Target, a bacterial BrnT family toxin: MSFEQAAEAFFDPFLKIIDASQRDETRDAMIGRDDIGRLLFVVHLLFEDDGIRLISARRATREERRFYENE

Starting binder, a nanobody: QVQLQESGGGVVGPGGSLRLACAFSGRTDGILHLAWFRQTPGEERDFVAAISMRRGRPSYGDFVEGRFTITRDNAKNTVNLQMNFLKPEDTADYYCAALVPLSPNELYFYWGQGTQVTVSS

The two are predicted to dock like this:
């Protein structure tokens, strides 16, 4: 899927943000629905004051969906 | 580059209404979302509302509680925020923002200058 499609999920009102940082790199993961209803897992980081770099985007796993649905 | 100009802020009493407008111009064909954020002094910006330019899907921050409505007018190149049942805690600077791709994997927010909304008795 394209990162433009993945960016739609950032405005899901039920979006969950998870810290996905490793040792020396700050990253977040977002679990949210895109504009056609797919539940996505999107690893990203913030850069400068107002930039977002997308690192990977995929469909959420069953376990991630359970997390999204249960809060 | 995209240019954003907010208008419609002002002073109202509790329970009142305001309609904010964000005019967008310039390089607008790449905008993914237009959004409203708000900020009070000493705090971070809070997400208020967004509308997808691709499908027109609105989204709202939790504190909105059904009181605000975001809409777009493609003929006028504006996005509007109808704010009803305003509370004193809605007092803030309201910023229009555009989320725009810089590259295949990088997105950037471009911000307007802000318009002040004050809700006081």
């Amino acid at each position: 899927m394209s990162f433009e499609q993945a960016a739609e999920a950032f405005f899901d009102p039920f979006l969950k943000i998870i810290d996905a940082s490793q040792r020396d790199e700050t990253r977040d993961a977002m679990i949210g629905r895109d504009d056609i209803g797919r539940l996505l897992f999107v690893v990203h980081l913030l850069f400068e004051d107002d930039g977002i770099r997308l690192i990977s985007a995929r469909r959420a796993t069953r376990e991630e969906r359970r997390f999204y649905e249960n809060e | 580059q995209v240019q954003l100009q907010e208008s419609g802020g002002g002073v109202v009493g509790p329970g009142g209404s305001l309609r904010l407008a964000c005019a967008f111009s310039g390089r607008t064909d790449g905008i993914l979302h237009l959004a409203w954020f708000r900020q009070t002094p000493g705090e971070e910006r809070d997400f208020v509302a967004a509308i997808s330019m691709r499908r027109g899907r609105p989204s709202y921050g939790d504190f909105v509680e059904g009181r605000f409505t975001i809409t777009r007018d493609n003929a006028k190149n504006t996005v509007n925020l109808q704010m009803n049942f305003l509370k004193p805690e809605d007092t803030a600077d309201y910023y229009c923002a555009a989320l725009v791709p810089l590259s295949p994997n990088e997105l950037y927010f471009y911000w307007g200058q802000g318009t002040q909304v004050t809700v006081s008795s």

The site includes a target helix carrying Glu4, Ala7, Glu8 and Phe11, an acidic loop at Asp35, and a stretch of strand and loop from Phe47 to Leu54. The binder's CDR1 lies against the helix, CDR2 reaches the acidic loop, and CDR3 pairs with the strand through backbone hydrogen bonds. Numbering is sequential along each chain and follows no antibody scheme.

All structures and outcomes here come from computation, and none has been measured. Each candidate is compared with its parent, the best design so far.

## Candidate 1

Q: Would ordering H33G with S52R give me a better binder than I have now?

A: Yes, a better binder is predicted, and it becomes the parent. In CDR1, Gly33 gives up the histidine's packing against target Glu8 and Phe11. In CDR2, where serine only grazed the target, Arg52 hydrogen-bonds to the backbone of target Glu8 and Arg33, rests against Phe11 and forms a salt bridge with Asp35. Glycine may make room for arginine, but their contributions cannot be separated here.

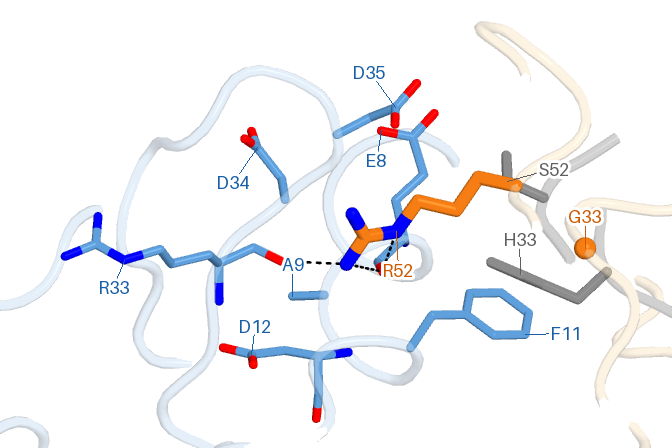
H33G and S52R near target Glu8, Phe11, Arg33 and Asp35, with old side chains gray, new ones orange and target residues blue. The close-ups each come from a single predicted structure, whose polar contacts are dashed; the description keeps to bonds found in a majority of the models.

## Candidate 2

Q: Is the variant with L34I and L99Y likely to gain or lose affinity?

A: It is predicted to lose affinity. Binder residue 34 still only brushes target Phe11, while Tyr99 in CDR3 meets that ring as leucine did. Binder Arg52 shifts its salt bridge from target Asp35 to Glu8, and binder Ser59 loses its hydrogen bond to the target backbone. The bulkier tyrosine may displace CDR2, though either mutation could be responsible.

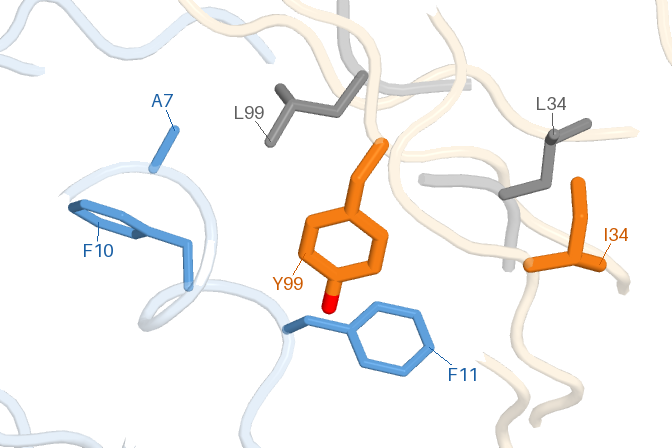
L34I and L99Y with target Ala7, Phe10 and Phe11.

## Candidate 3

Q: Is G33D likely to strengthen binding?

A: No, it is predicted to weaken it. Binder Asp33 presses on target Phe11, which glycine hardly reached. Binder Arg52 loses that ring and its hydrogen bonds to target Glu8 and Arg33, suggesting that a side chain at 33 competes with the arginine for space.

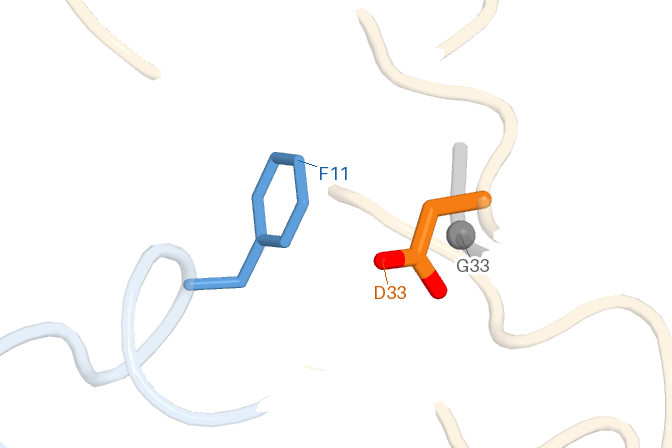
G33D with target Phe11.

## Candidate 4

Q: Would ordering R54I with L99V give me a better binder?

A: No, a far worse binder is predicted. In the parent, Arg54 forms a salt bridge with target Glu8 and Leu99 lies against target Phe11. Removing the charge or shortening the hydrophobic side chain could each be costly, but the variant cannot be placed reliably on the target, so its contacts are unknown.

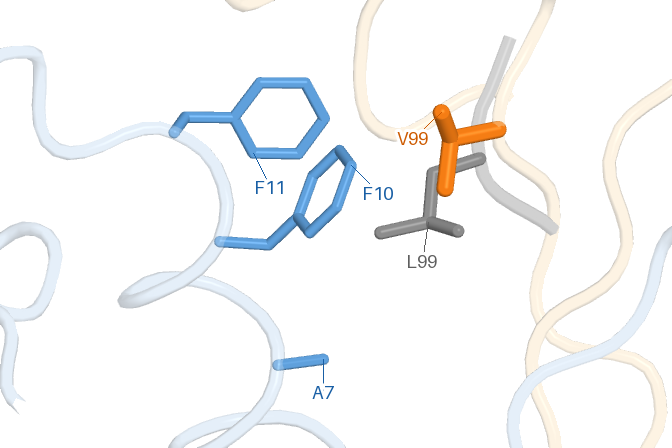
L99V with target Ala7, Phe10 and Phe11.

## Candidate 5

Q: Is the variant with R52Y and E106W likely to gain or lose affinity?

A: A loss is expected. Binder Tyr52 keeps much of the arginine's packing but cannot form its salt bridge with target Asp35. Likewise, binder Trp106 still covers target Phe47 and Arg53 but lacks the glutamate's salt bridge to Arg53. Aromatic bulk seems a poor substitute for charge at one or both positions.

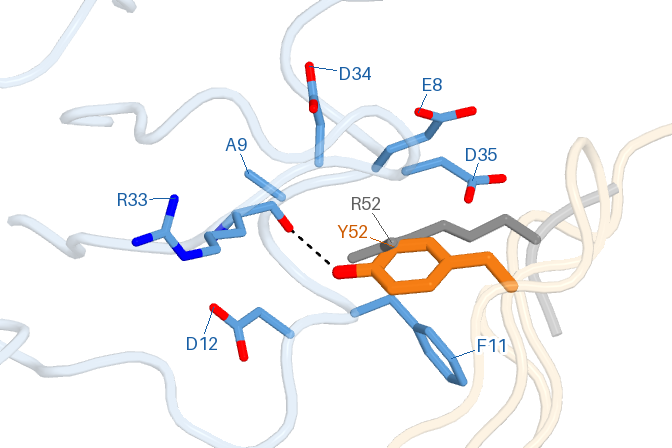
R52Y with target Glu8, Phe11, Arg33, Asp34 and Asp35.

## Candidate 6

Q: Is L32I likely to strengthen binding?

A: Yes, stronger binding is predicted, and Ile32 is carried forward. The parent's Leu32 only skims the target helix, whereas isoleucine settles against its Glu4, Ala7 and Glu8. Binder Ala35 also gains contact with target Phe11, and binder Arg54 with target Gln5 and Glu8. The two side chains are the same size, so branching nearer the backbone probably fits this surface better.

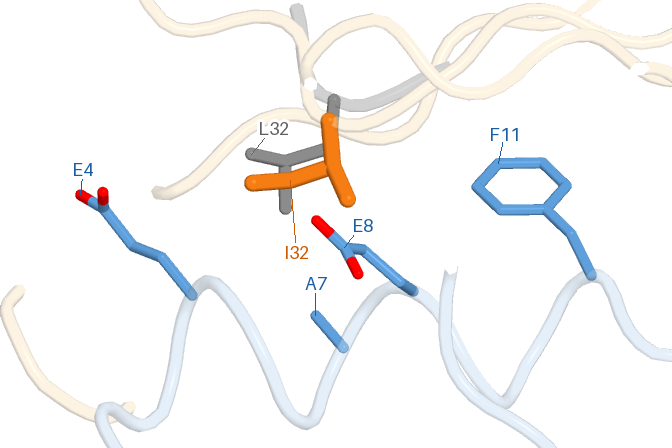
L32I with target Glu4, Ala7, Glu8 and Phe11.

## Candidate 7

Q: Would ordering P104V give me a better binder?

A: No, a roughly equivalent binder is predicted, and the parent stays. Proline and valine at this CDR3 position both make only glancing contact with target Phe3, so little seems to depend on the choice.

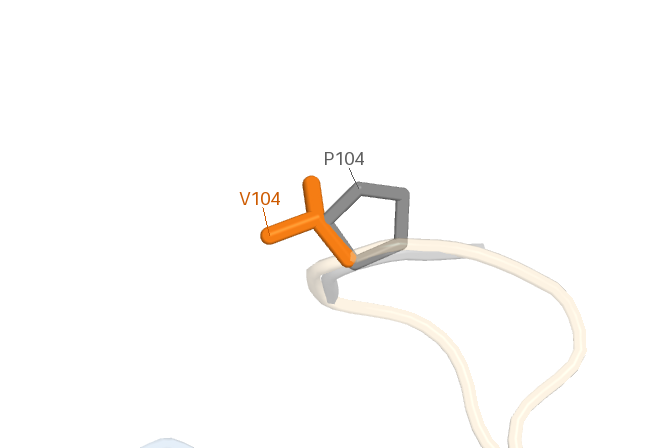
P104V, with no target residue close enough to be drawn.

## Candidate 8

Q: Is the variant with R52K and R54M likely to gain or lose affinity?

A: A large loss is predicted. Binder Lys52 keeps the salt bridge with target Asp35, but hydrogen-bonds to the target backbone at Glu8 instead of Arg33 and Asp34. Binder Met54 loses the salt bridge with target Glu8 and scarcely reaches it. Arginine's forked hydrogen-bonding group at 52, its charge at 54, or both may matter.

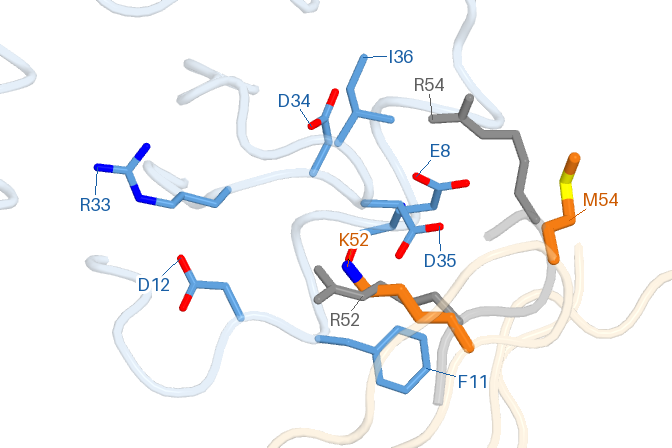
R52K and R54M with target Glu8, Phe11, Arg33, Asp34 and Asp35.

## Candidate 9

Q: Is I32Y likely to strengthen binding?

A: No, weaker binding is expected. Binder Tyr32 retains contact with target Glu4 and Ala7 but not Glu8, and binder Arg54 comes away from target Gln5. The broad ring apparently follows the helix less well than isoleucine.

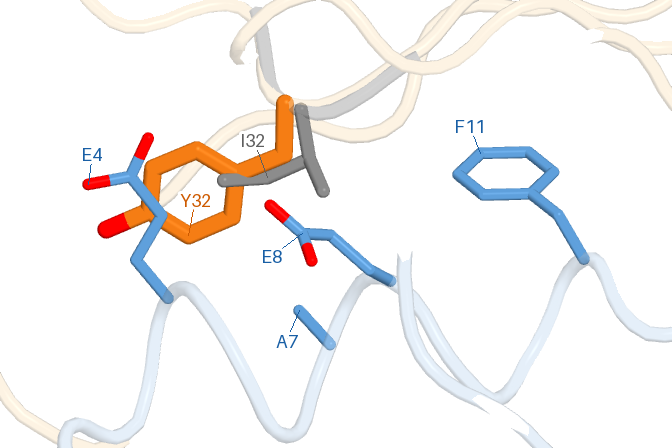
I32Y with target Glu4, Ala7, Glu8 and Phe11.

## Candidate 10

Q: Would ordering I32R with R54S give me a better binder?

A: No, the prediction is a far worse binder. Binder Arg32 trades isoleucine's packing for a salt bridge with target Glu4. Binder Ser54 hydrogen-bonds to target Glu8 and Asp35 but loses arginine's packing and salt bridge. The new polar contacts seem not to repay the lost fit along the helix.

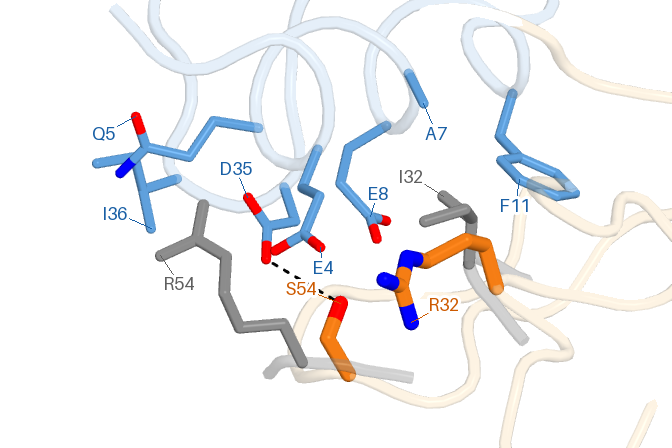
I32R and R54S with target Glu4, Ala7, Glu8 and Asp35.

## Candidate 11

Q: Is the variant with A50R and Y108G likely to gain or lose affinity?

A: It is predicted to lose a great deal. In the parent, Ala50 sits against target Phe11, and Tyr108 against target Asp50 and Gly51. Arginine might crowd the ring and glycine might loosen CDR3, but no dependable structure emerges to test either idea.

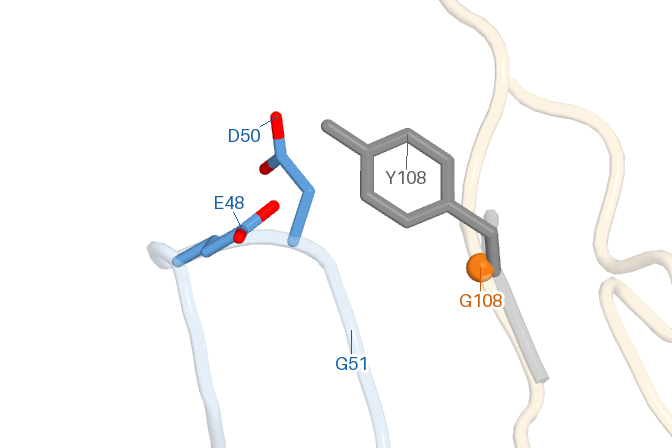
Y108G with target Glu48, Asp50 and Gly51.

## Candidate 12

Q: Is Y108N likely to strengthen binding?

A: No, it is predicted to be about neutral, so the parent keeps tyrosine. Binder Asn108 still lies against target Asp50 and replaces packing on target Gly51 with a hydrogen bond to its backbone. The aromatic ring appears dispensable.

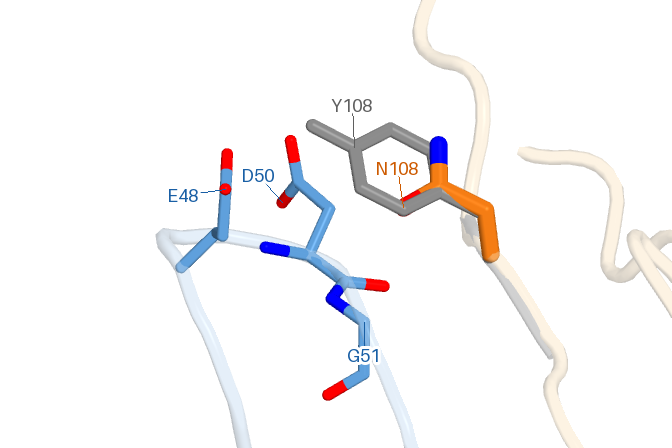
Y108N with target Glu48, Asp50 and Gly51.

## Candidate 13

Q: Would ordering G56K give me a better binder?

A: No, a much worse binder is expected. Binder Gly56 just grazes target Asp35, and lysine finds no stable partner despite the nearby acid. Elsewhere, binder Ile32 loses target Ala7 and binder Ala35 loses target Phe11. Glycine may permit a CDR2 turn that lysine distorts, shifting the wider interface.

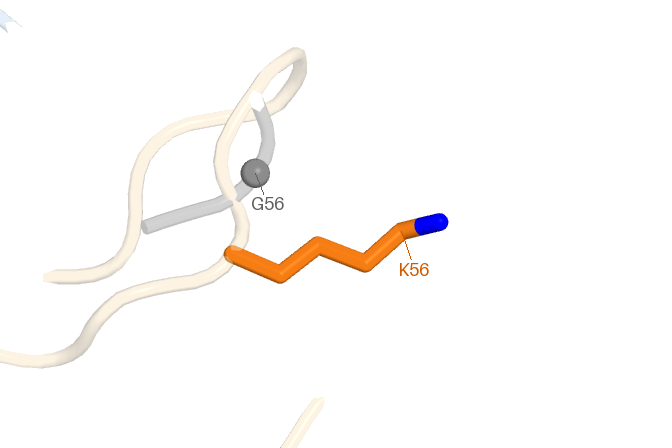
G56K, with no target residue near enough to be shown.

## Candidate 14

Q: Is the variant with G33S and Y108F likely to gain or lose affinity?

A: The computed outcome is a large loss. Binder Phe108 preserves tyrosine's contacts with target Asp50 and Gly51. Binder Ser33 now presses on target Phe11, while binder Arg54 and Arg55 lose packing against target Glu8 and Ile36, respectively. Given G33D, serine is the likelier cause, though this pair does not isolate it.

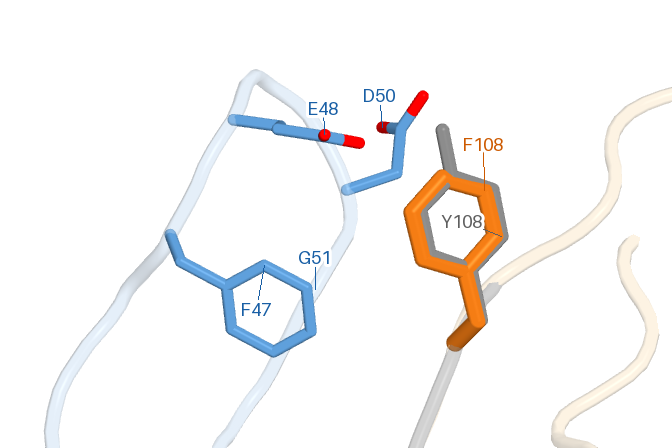
Y108F with target Phe47, Glu48, Asp50 and Gly51.

## Candidate 15

Q: Is R57T with Y108R likely to strengthen binding?

A: Yes, a gain is predicted, and both mutations join the parent. Binder Thr57 hydrogen-bonds to target Asp35, which Arg57 only brushed. Binder Arg108 stays against target Asp50 and adds a salt bridge with target Glu48. Both suit their acidic surroundings, and either may supply the gain. Binder Arg52 loses its salt bridge with target Asp35, so that pairing appears not to be essential.

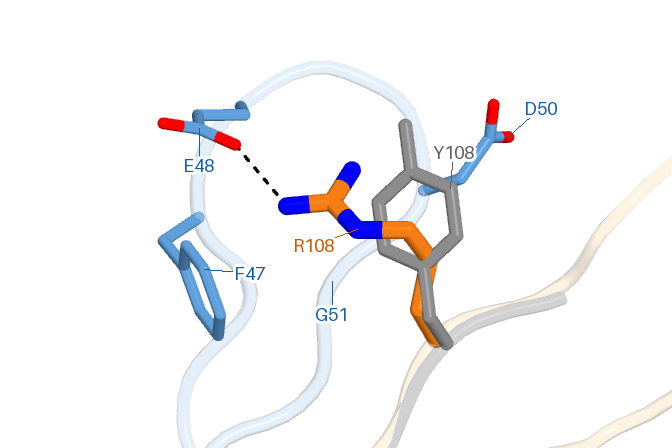
Y108R with target Phe47, Glu48, Asp50 and Gly51.

## Candidate 16

Q: Would ordering G33S alone give me a better binder?

A: No, a far worse binder is predicted. Binder Ser33 gains packing against target Phe11 while binder Arg52 loses it, as with Asp33. Serine is small and neutral, so the trouble probably lies in having a side chain here at all.

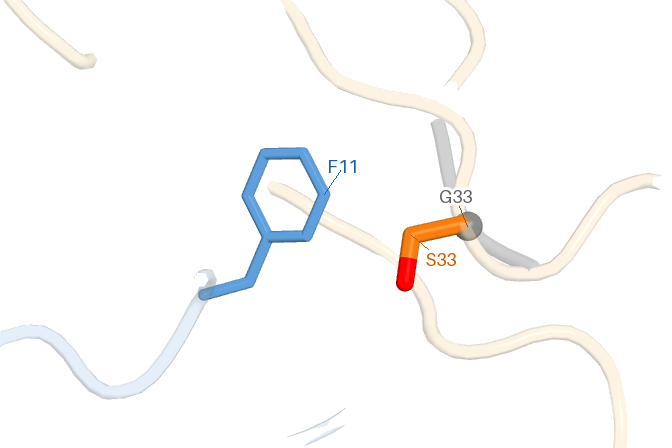
G33S with target Phe11.

## Candidate 17

Q: Is the variant with T57I and L99Y likely to gain or lose affinity?

A: Predicted affinity falls sharply. Binder Ile57 lacks threonine's hydroxyl and loses the hydrogen bond to target Asp35. Binder Tyr99 still meets target Phe11, but binder Ala35 loses that ring, and binder Ile32 and Arg54 lose their packing and salt bridge, respectively, with target Glu8. The missing hydroxyl and the added bulk may both contribute.

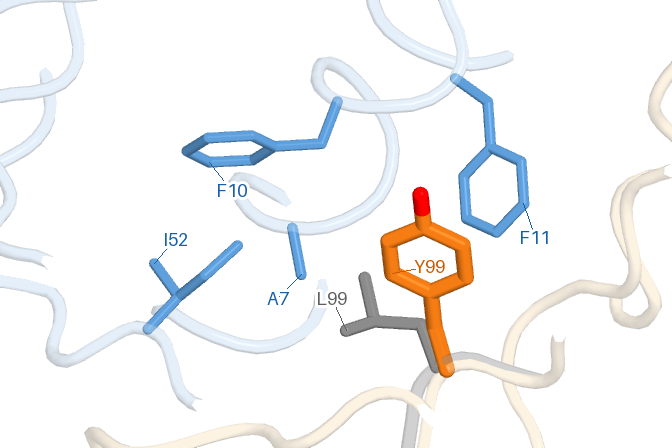
L99Y with target Ala7, Phe10, Phe11 and Ile52.

## What the target wants

The best design is candidate 15, which carries L32I, H33G, S52R, R57T and Y108R. It is predicted to bind far better than the start, and its interface is modelled with confidence.

Final sequence: QVQLQESGGGVVGPGGSLRLACAFSGRTDGIIGLAWFRQTPGEERDFVAAIRMRRGTPSYGDFVEGRFTITRDNAKNTVNLQMNFLKPEDTADYYCAALVPLSPNELRFYWGQGTQVTVSS

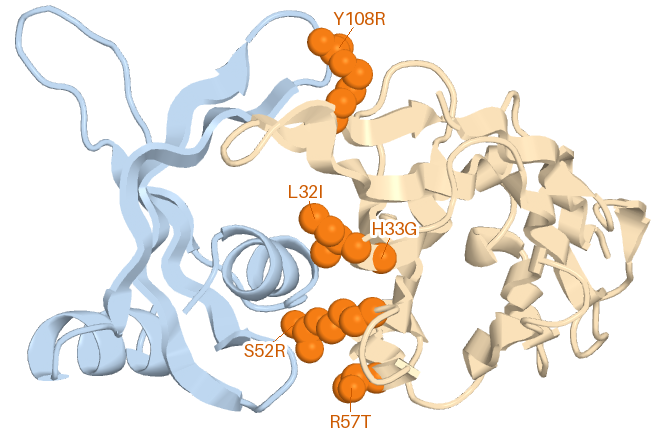
The final complex, with the target pale blue, the binder pale orange and side chains that differ from the start as orange spheres.

Around the target helix, the predictions favor a close but uncrowded fit. Binder Ala35, Ala50, Leu99 and Phe109 surround target Phe11, with Gly33 apparently leaving room for Arg52 to join them. At binder position 32, isoleucine does better than leucine or tyrosine.

In CDR2, they favor Arg52 for hydrogen bonds to the target backbone, Arg54 for a positive charge opposite target Glu8, and Thr57 for a hydroxyl beside target Asp35. These preferences, like that for Leu99, rest on paired mutations and are less certain.

Along the target strand, the favored design keeps the backbone pairing of binder Asn105, Leu107 and Phe109. Complementary charges accompany it, with binder Glu106 facing target Arg53 and binder Arg108 facing target Glu48. There is some freedom here, since P104V and Y108N are about neutral.

The predictions argue most clearly against replacing binder Gly33 or Gly56. More tentatively, they discourage resizing Leu99 or giving up the arginines at 52 and 54. An added contact is a poor bargain when it unseats those around it.